Researcher: This site asks a binder to cover exposed aromatic and methionine side chains on a stretch of beta sheet while satisfying the charged residues around them. The target is heat shock protein HslJ from Photobacterium.

Its sequence is: MKKHLLTAMGTALLLSACAGTGGNTTADTSADLTQYEWELSKIDNQAVTIPSRGAVPTLGFENNTMAHGHSGCNRYFGSAELKDGQFRIEKMGMTMMACPDDAMKLERVMSDTLSQWSKAEVKGNTLTLSNNQHTLTFTATQPM

The starting minibinder, 72 residues long, is: GRNVILTAEIKYKDKRFDIYDDGVLVDGADVDIEDDDEEYKRMFLFFAIRYAKEYAEKNGIDKIKIIIYDNN

Predicted starting complex, target first:
Amino acid sequence: MKKHLLTAMGTALLLSACAGTGGNTTADTSADLTQYEWELSKIDNQAVTIPSRGAVPTLGFENNTMAHGHSGCNRYFGSAELKDGQFRIEKMGMTMMACPDDAMKLERVMSDTLSQWSKAEVKGNTLTLSNNQHTLTFTATQPM
Amino acid sequence: GRNVILTAEIKYKDKRFDIYDDGVLVDGADVDIEDDDEEYKRMFLFFAIRYAKEYAEKNGIDKIKIIIYDNN
Repeated sequence: MKKHLLTAMGTALLLSACAGTGGNTTADTSADLTQYEWELSKIDNQAVTIPSRGAVPTLGFENNTMAHGHSGCNRYFGSAELKDGQFRIEKMGMTMMACPDDAMKLERVMSDTLSQWSKAEVKGNTLTLSNNQHTLTFTATQPM
Repeated sequence: GRNVILTAEIKYKDKRFDIYDDGVLVDGADVDIEDDDEEYKRMFLFFAIRYAKEYAEKNGIDKIKIIIYDNN
């Protein structure tokens, strides 16, 4: 009784096939982007200096549709949009606390970049978000 | 964990949530949001719950109660 292993293999293949529906190029970028929590490591190819009273900026996702994270000072959330390799957070909400100037400047770069369309590229454990003003480089951390 | 309940009060009209440790206000945030539609409310709820869960974990609290003030 080859123990009916053939039936189990067939079932698994069917489930895998369902995951590959449509829009695969954009879906591949989306899946890579939304499966990790990201920590900001560089702005315009220069290493980020951690603010004395702040946090490393982060970007993460819930249910592939909600972005959230830390901006350096405040925490944020919003609607994640990915279209033609471009990424934006729409309807962004943020907490409202005051931080030292260096953390507030970092928050402005984060929020300005995330709220506008940027080109999103995932290569290995590195995410870049780039537009006309900035290139942000993130390094992947553990999935949520 | 501690044998208490962390209560998160989510006040959509006030754009705020408050965190109570056994009835004592211990944390919270005002949130700057541009819209107040159902999508925003859902995201705000998730954000507030995540915030409360992180607080509970850091403080060894095992139980969280969520209270939502949607209309008033």

Modeller: Nothing here comes from an assay; structures and effects on binding are all computed. Each step modifies the incumbent, the best design so far, and is judged against it.

Researcher: The binder first takes Val31 to Tyr, Tyr40 to Asn and Glu54 to Ala. Loop residue Val31 touches target Phe77; on the helix, Tyr40 contacts target Phe77 and Lys91, and Glu54 pairs with target Arg75. Would these substitutions strengthen the grip?

Modeller: No, the predicted grip is far weaker. No reliable pose emerges, so new contacts are unknown. Losing an aromatic contact and a salt bridge together may be responsible.

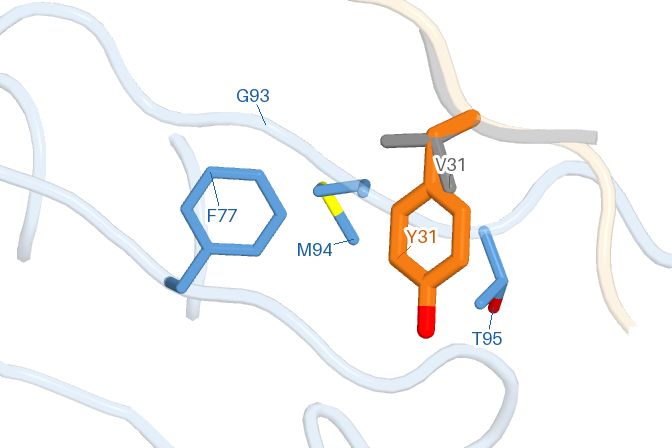
Binder Val31 to Tyr near target Phe77 and Thr95, with the old side chain gray, the new one orange and target residues blue. In every panel, a dashed line is a polar contact in that particular model; only those that persist from model to model count as bonds in the text.

Researcher: Would Tyr40 to Trp, Phe47 to Val and Tyr51 to Phe hurt how the binder sticks? Besides Tyr40's contacts, Phe47 lies against target Arg75, Tyr76, Phe77 and Thr95, and binder Tyr51 against target Arg75.

Modeller: Yes, they are predicted to hurt badly. Binder Phe51 still meets target Arg75, but Trp40 only grazes target Lys91, and Val47 retains just target Phe77. Valine is probably too small to replace the ring.

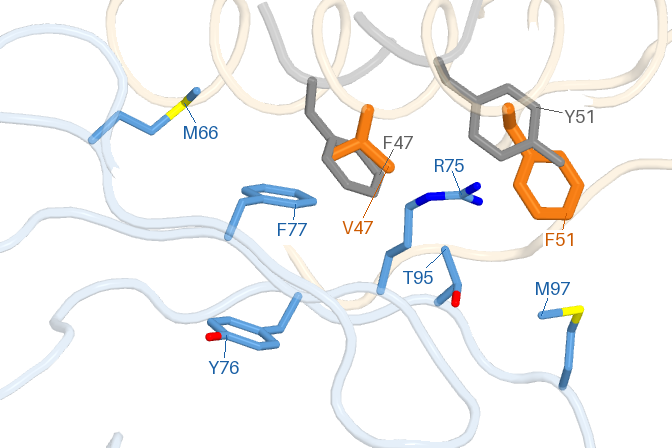
Binder Phe47 to Val and Tyr51 to Phe, with target Arg75, Tyr76, Phe77 and Thr95.

Researcher: What happens to affinity with binder Phe47 to Tyr, on that same patch, plus Asp35 to Asn, where the loop brushes target Lys91?

Modeller: Predicted affinity falls sharply. Asn35 has no stable partner, Tyr47 loses target Tyr76, and binder Met43 loses target Ser79. The added hydroxyl may be hard to accommodate, though its effect is not isolated.

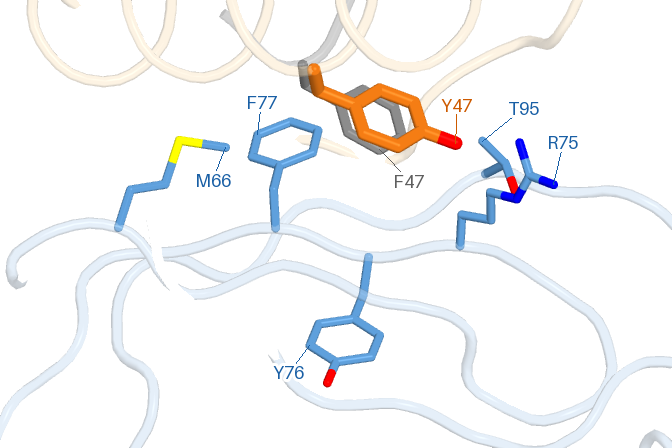
Binder Phe47 to Tyr, with target Arg75, Tyr76, Phe77 and Thr95.

Researcher: Does binding get worse or better with binder Asp32 to Phe and Ile66 to Val? Asp32 makes a backbone hydrogen bond with target Met94 and touches target Met96; Ile66, in a strand, has no lasting target contact.

Modeller: Better, by prediction, and this becomes the incumbent. Phe32 keeps both contacts, and its ring plausibly suits methionine better than a carboxylate does, although Val66 may contribute. Binder Arg50 gains a salt bridge to target Glu62, while binder Tyr40 loses target Phe77 and its hydrogen bond to target Lys91's backbone.

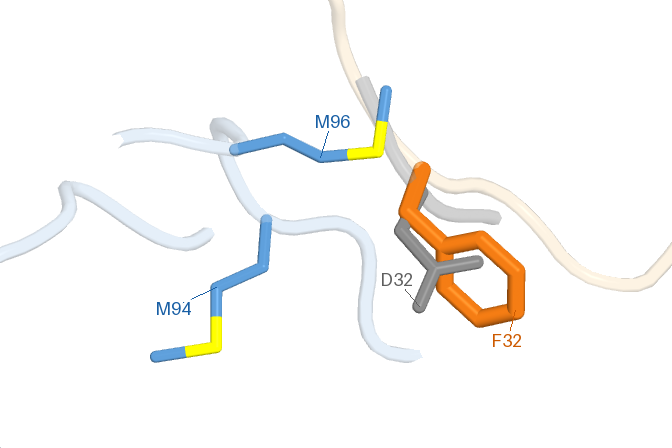
Binder Asp32 to Phe, with target Met94 and Met96.

Researcher: Do binder Ala29 to Pro, Asp30 to Tyr and Tyr40 to Phe weaken binding? The old residues meet target Thr95, Met96 and Lys91 respectively, Asp30 through a backbone hydrogen bond.

Modeller: Yes, greatly, in the prediction. The binder shifts: Pro29 skims target Thr95 and Met96, Tyr30 rests on target Arg75 and Thr95, and Phe40 disengages. The loop loses both backbone hydrogen bonds to the target, a likely cost.

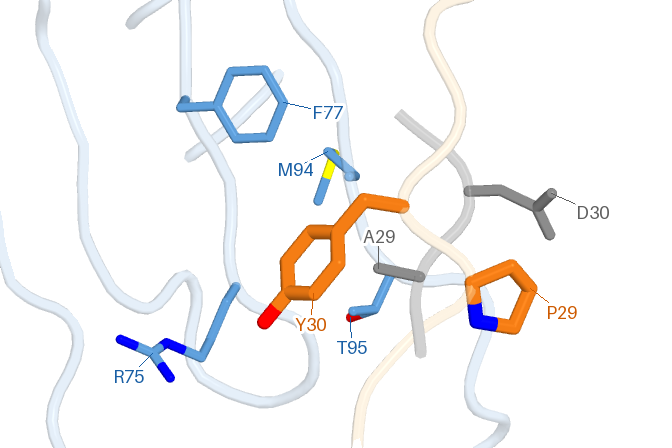
Binder Asp30 to Tyr and Ala29 to Pro near target Arg75 and Thr95, with the old binder overlaid on the new pose.

Researcher: Rate binder Phe32 to Lys, Glu39 to Asn and Met43 to Tyr as positive, negative or null for affinity. Phe32 holds target Met94 and Met96, Glu39 bonds to target Ser79 and Lys91, and Met43 covers target Met66, Phe77, Gly78 and Ser79.

Modeller: Strongly negative, as modelled. In a shifted pose, Lys32 only brushes target Met92 and Asn39 loses both partners. Tyr43 keeps most packing and hydrogen-bonds to target Thr65's backbone, apparently too little compensation.

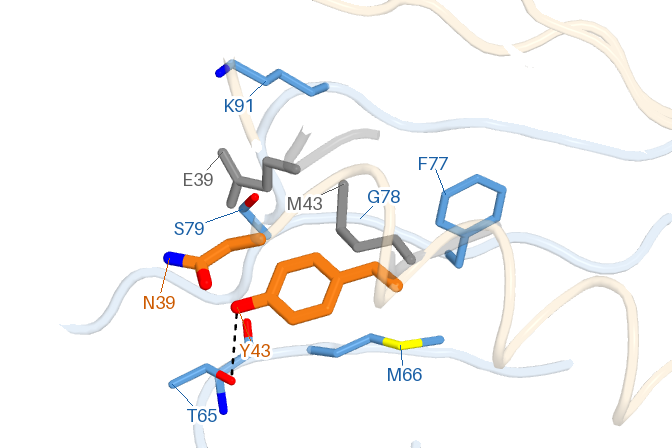
Binder Met43 to Tyr and Glu39 to Asn, with target Thr65, Met66, Phe77, Ser79 and Lys91.

Researcher: Would Ala29 to Pro, Phe46 to Lys and Ile64 to Val strengthen the binder's grip? Ala29 touches target Thr95, helical Phe46 touches target Glu62 and Met66, and strand residue Ile64 has no stable target partner.

Modeller: Yes, predicted binding strengthens, and all three enter the incumbent. Pro29 keeps target Thr95, Lys46 keeps only target Met66, and Val64 stays uninvolved. Binder Arg50 loses a salt bridge to target Glu37. The contacts don't explain the gain; proline might stiffen the loop, or lysine suit the acidic neighborhood.

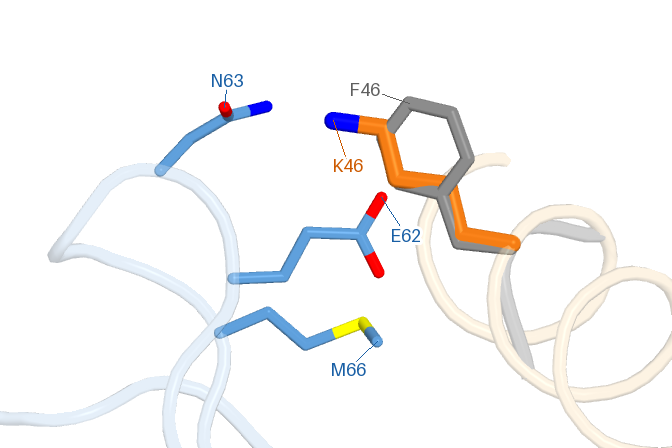
Binder Phe46 to Lys near target Glu62, Asn63 and Met66, with the old binder overlaid on the new pose.

Researcher: Would binder Asp30 to Tyr, Ile33 to Ser and Asp35 to Glu hurt? Asp30 bonds to target Met96's backbone, Ile33 touches target Phe77, and Asp35 now lacks a consistent partner.

Modeller: Yes, a large loss is expected. Tyr30 moves onto target Thr95, Ser33 disengages, and Glu35 reaches target Lys91. Binder Phe32 slides onto target Phe77, and both backbone bonds disappear, suggesting a loop out of register.

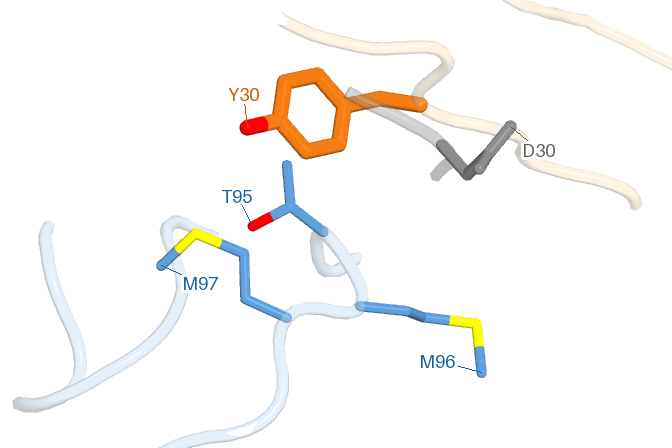
Binder Asp30 to Tyr, with target Thr95, Met96 and Met97.

Researcher: What happens to affinity when those same binder substitutions, Asp30 to Tyr and Asp35 to Glu, accompany Lys13 to Asp, at a loop position off the interface?

Modeller: Computed affinity falls steeply. There is no dependable pose from which to read a cause.

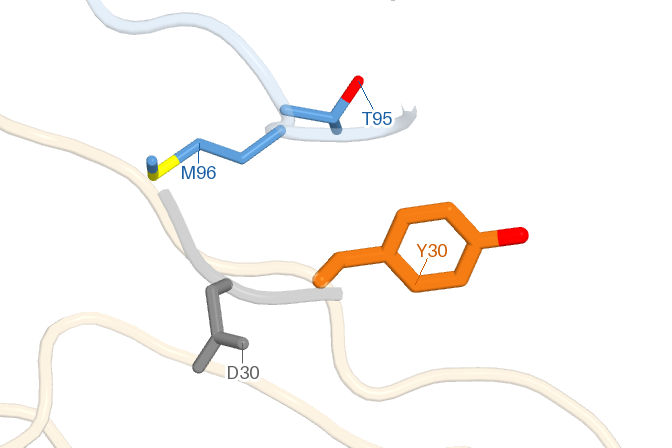
Binder Asp30 to Tyr, with target Thr95 and Met96.

Researcher: Is binding worse or better with binder Lys53 to Gly in the helix, Val64 to Leu in a strand and Asn71 to Lys in a loop? None of the old residues consistently touches the target.

Modeller: Worse, the prediction says. The new residues also stay uninvolved, but packing loosens between binder Glu39 and target Lys91, and between binder Met43 and target Ser79, despite gains elsewhere. Glycine may destabilize the helix.

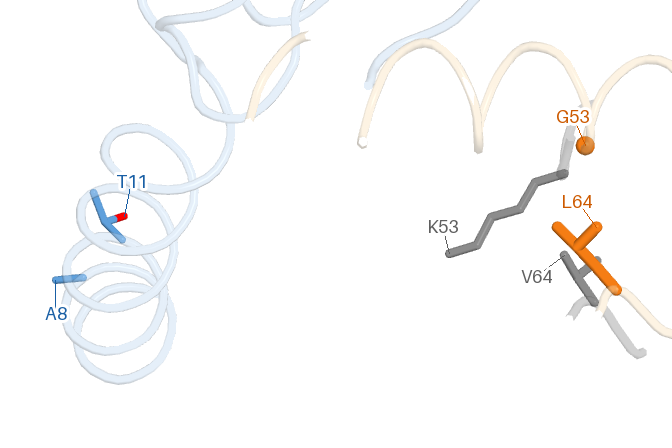
Binder Val64 to Leu and Lys53 to Gly, with target Ala8 and Thr11.

Researcher: Do binder Phe44 to Met, Glu54 to Arg and Lys63 to Asp weaken binding? Phe44 grazes target Phe77, Glu54 pairs with target Arg75, and Lys63 sits off the interface.

Modeller: Yes, predicted binding weakens greatly. Met44 settles against target Phe77 and Asp63 stays uninvolved, but Arg54 lies against target Arg75. Replacing attraction with repulsion is the likeliest cause.

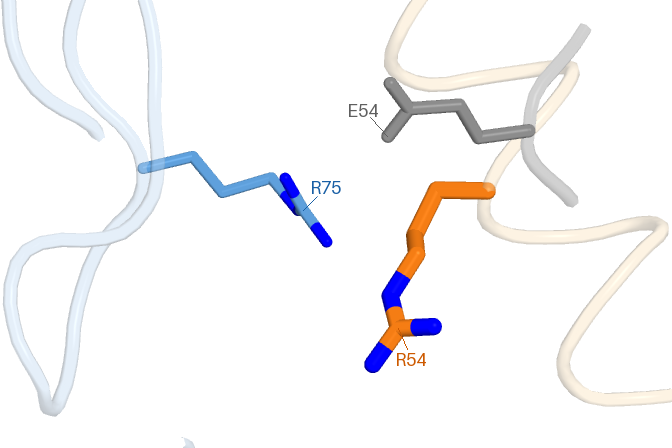
Binder Glu54 to Arg, with target Arg75.

Researcher: Rate binder Asp30 to Tyr with Ile33 to Ser, at the loop's contacts with target Met96 and Phe77: positive, negative or null?

Modeller: Strongly negative for predicted affinity, with no trustworthy pose. Small, polar serine would presumably cover the target's ring poorly, but either substitution could be responsible.

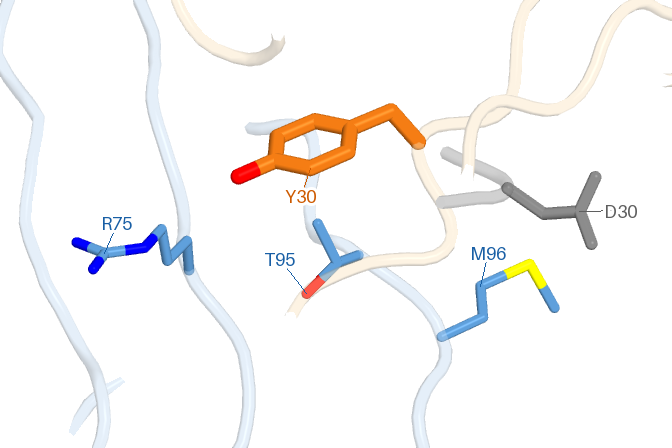
Binder Asp30 to Tyr, with target Arg75, Thr95 and Met96.

Researcher: This step pairs binder Asp30 to Tyr, at the bond to target Met96, with Asp35 to Glu, at the unengaged loop position. Would that strengthen the grip?

Modeller: No, the modelled grip is much weaker, even with binder Ile33 intact. The pose shifts, Tyr30 touches target Met96 without the backbone bond, and Glu35 meets target Lys91. Binder Glu39 loses its hydrogen bond to target Ser79. Tyr30 is the recurring suspect, though never tried alone.

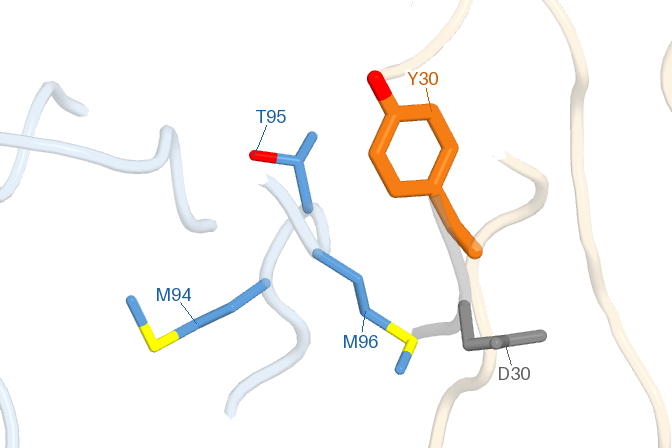
Binder Asp30 to Tyr near target Met94, Thr95 and Met96, with the old binder overlaid on the new pose.

Researcher: Would binder Lys11 to Glu and Lys46 to Phe hurt? Lys11 lies in a strand off the interface; Lys46 touches target Met66.

Modeller: Yes, they are predicted to hurt severely. Glu11 stays uninvolved and Phe46 touches target Glu62 and Met66, but the pose shifts and binder Val31 leaves target Phe77. This fits a preference for lysine near the target's glutamate, although the charge reversal at binder position 11 could also matter.

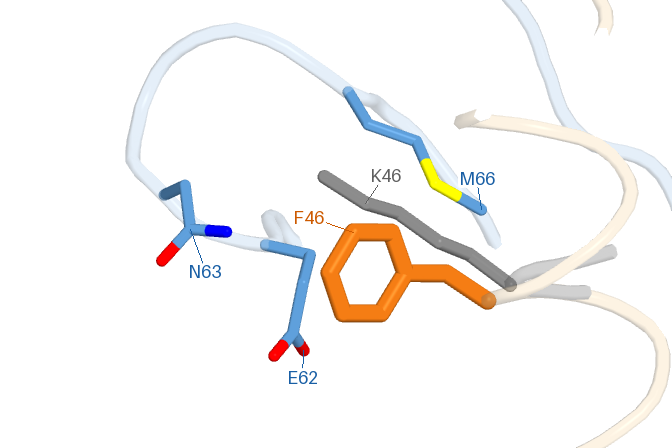
Binder Lys46 to Phe, with target Glu62, Asn63 and Met66.

Researcher: What happens to affinity with binder Asp37 to Leu, Glu54 to Arg and Ile67 to Gln? The acids pair with target Lys91 and Arg75 respectively; strand residue Ile67 has no stable target contact.

Modeller: Predicted affinity drops heavily, and no pose is reliable. Removing partners for both positive target residues probably costs binding, and glutamine might disturb the fold.

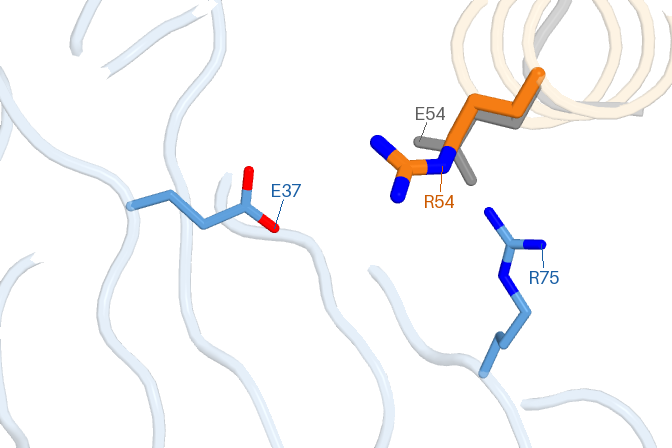
Binder Glu54 to Arg near target Glu37 and Arg75, with the variant overlaid on the earlier design's pose.

Researcher: Does binding get worse or better with binder Phe32 to Ile, Ile33 to Pro and Asp70 to Glu? Phe32 holds target Met94 and Met96, Ile33 touches target Phe77, and Asp70 is off the interface.

Modeller: Worse, as computed. Ile32 preserves both contacts and Glu70 stays uninvolved, but Pro33 leaves target Phe77 and merely skims target Met92 and Gly93. That lost packing may explain the decline.

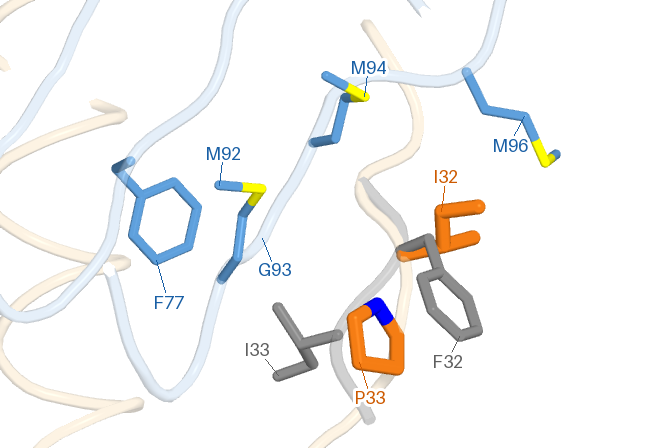
Binder Phe32 to Ile and Ile33 to Pro, with target Phe77, Met92, Gly93, Met94 and Met96.

Researcher: Which design comes out best?

Modeller: The incumbent carrying Ala29 to Pro, Asp32 to Phe, Phe46 to Lys, Ile64 to Val and Ile66 to Val. It is predicted to bind far better than the start, with a confidently modelled interface.

Its sequence is: GRNVILTAEIKYKDKRFDIYDDGVLVDGPDVFIEDDDEEYKRMFLKFAIRYAKEYAEKNGIDKVKVIIYDNN

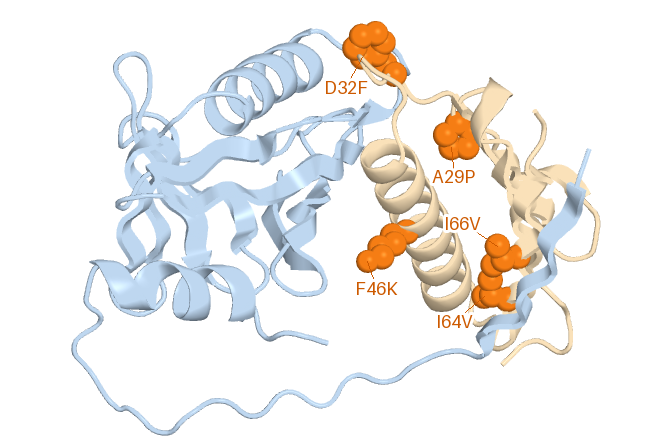
The whole final complex, with the target pale blue, the binder pale orange and side chains that differ from the start as orange spheres.

Researcher: What does this target want from a binder?

Modeller: The predictions favor a loop whose backbone at positions 30 and 32 bonds to target Met96 and Met94, with Pro29 and a hydrophobic Phe32 alongside. They favor nonpolar cover for target Phe77 from binder Val31, Ile33, Met43 and Phe47. Around that patch, charges should complement: binder Asp37 and Glu39 for target Lys91, binder Glu54 for target Arg75, and binder Arg50, perhaps helped by Lys46, for target Glu62. The binder's aromatic Tyr40 and Tyr51 rest against target Lys91 and Arg75.

Because substitutions come in groups, individual preferences remain inferences. In the binder, the predictions argue against tyrosine at 30, serine or proline at 33, valine or tyrosine at 47, and removing or reversing the paired acidic charges.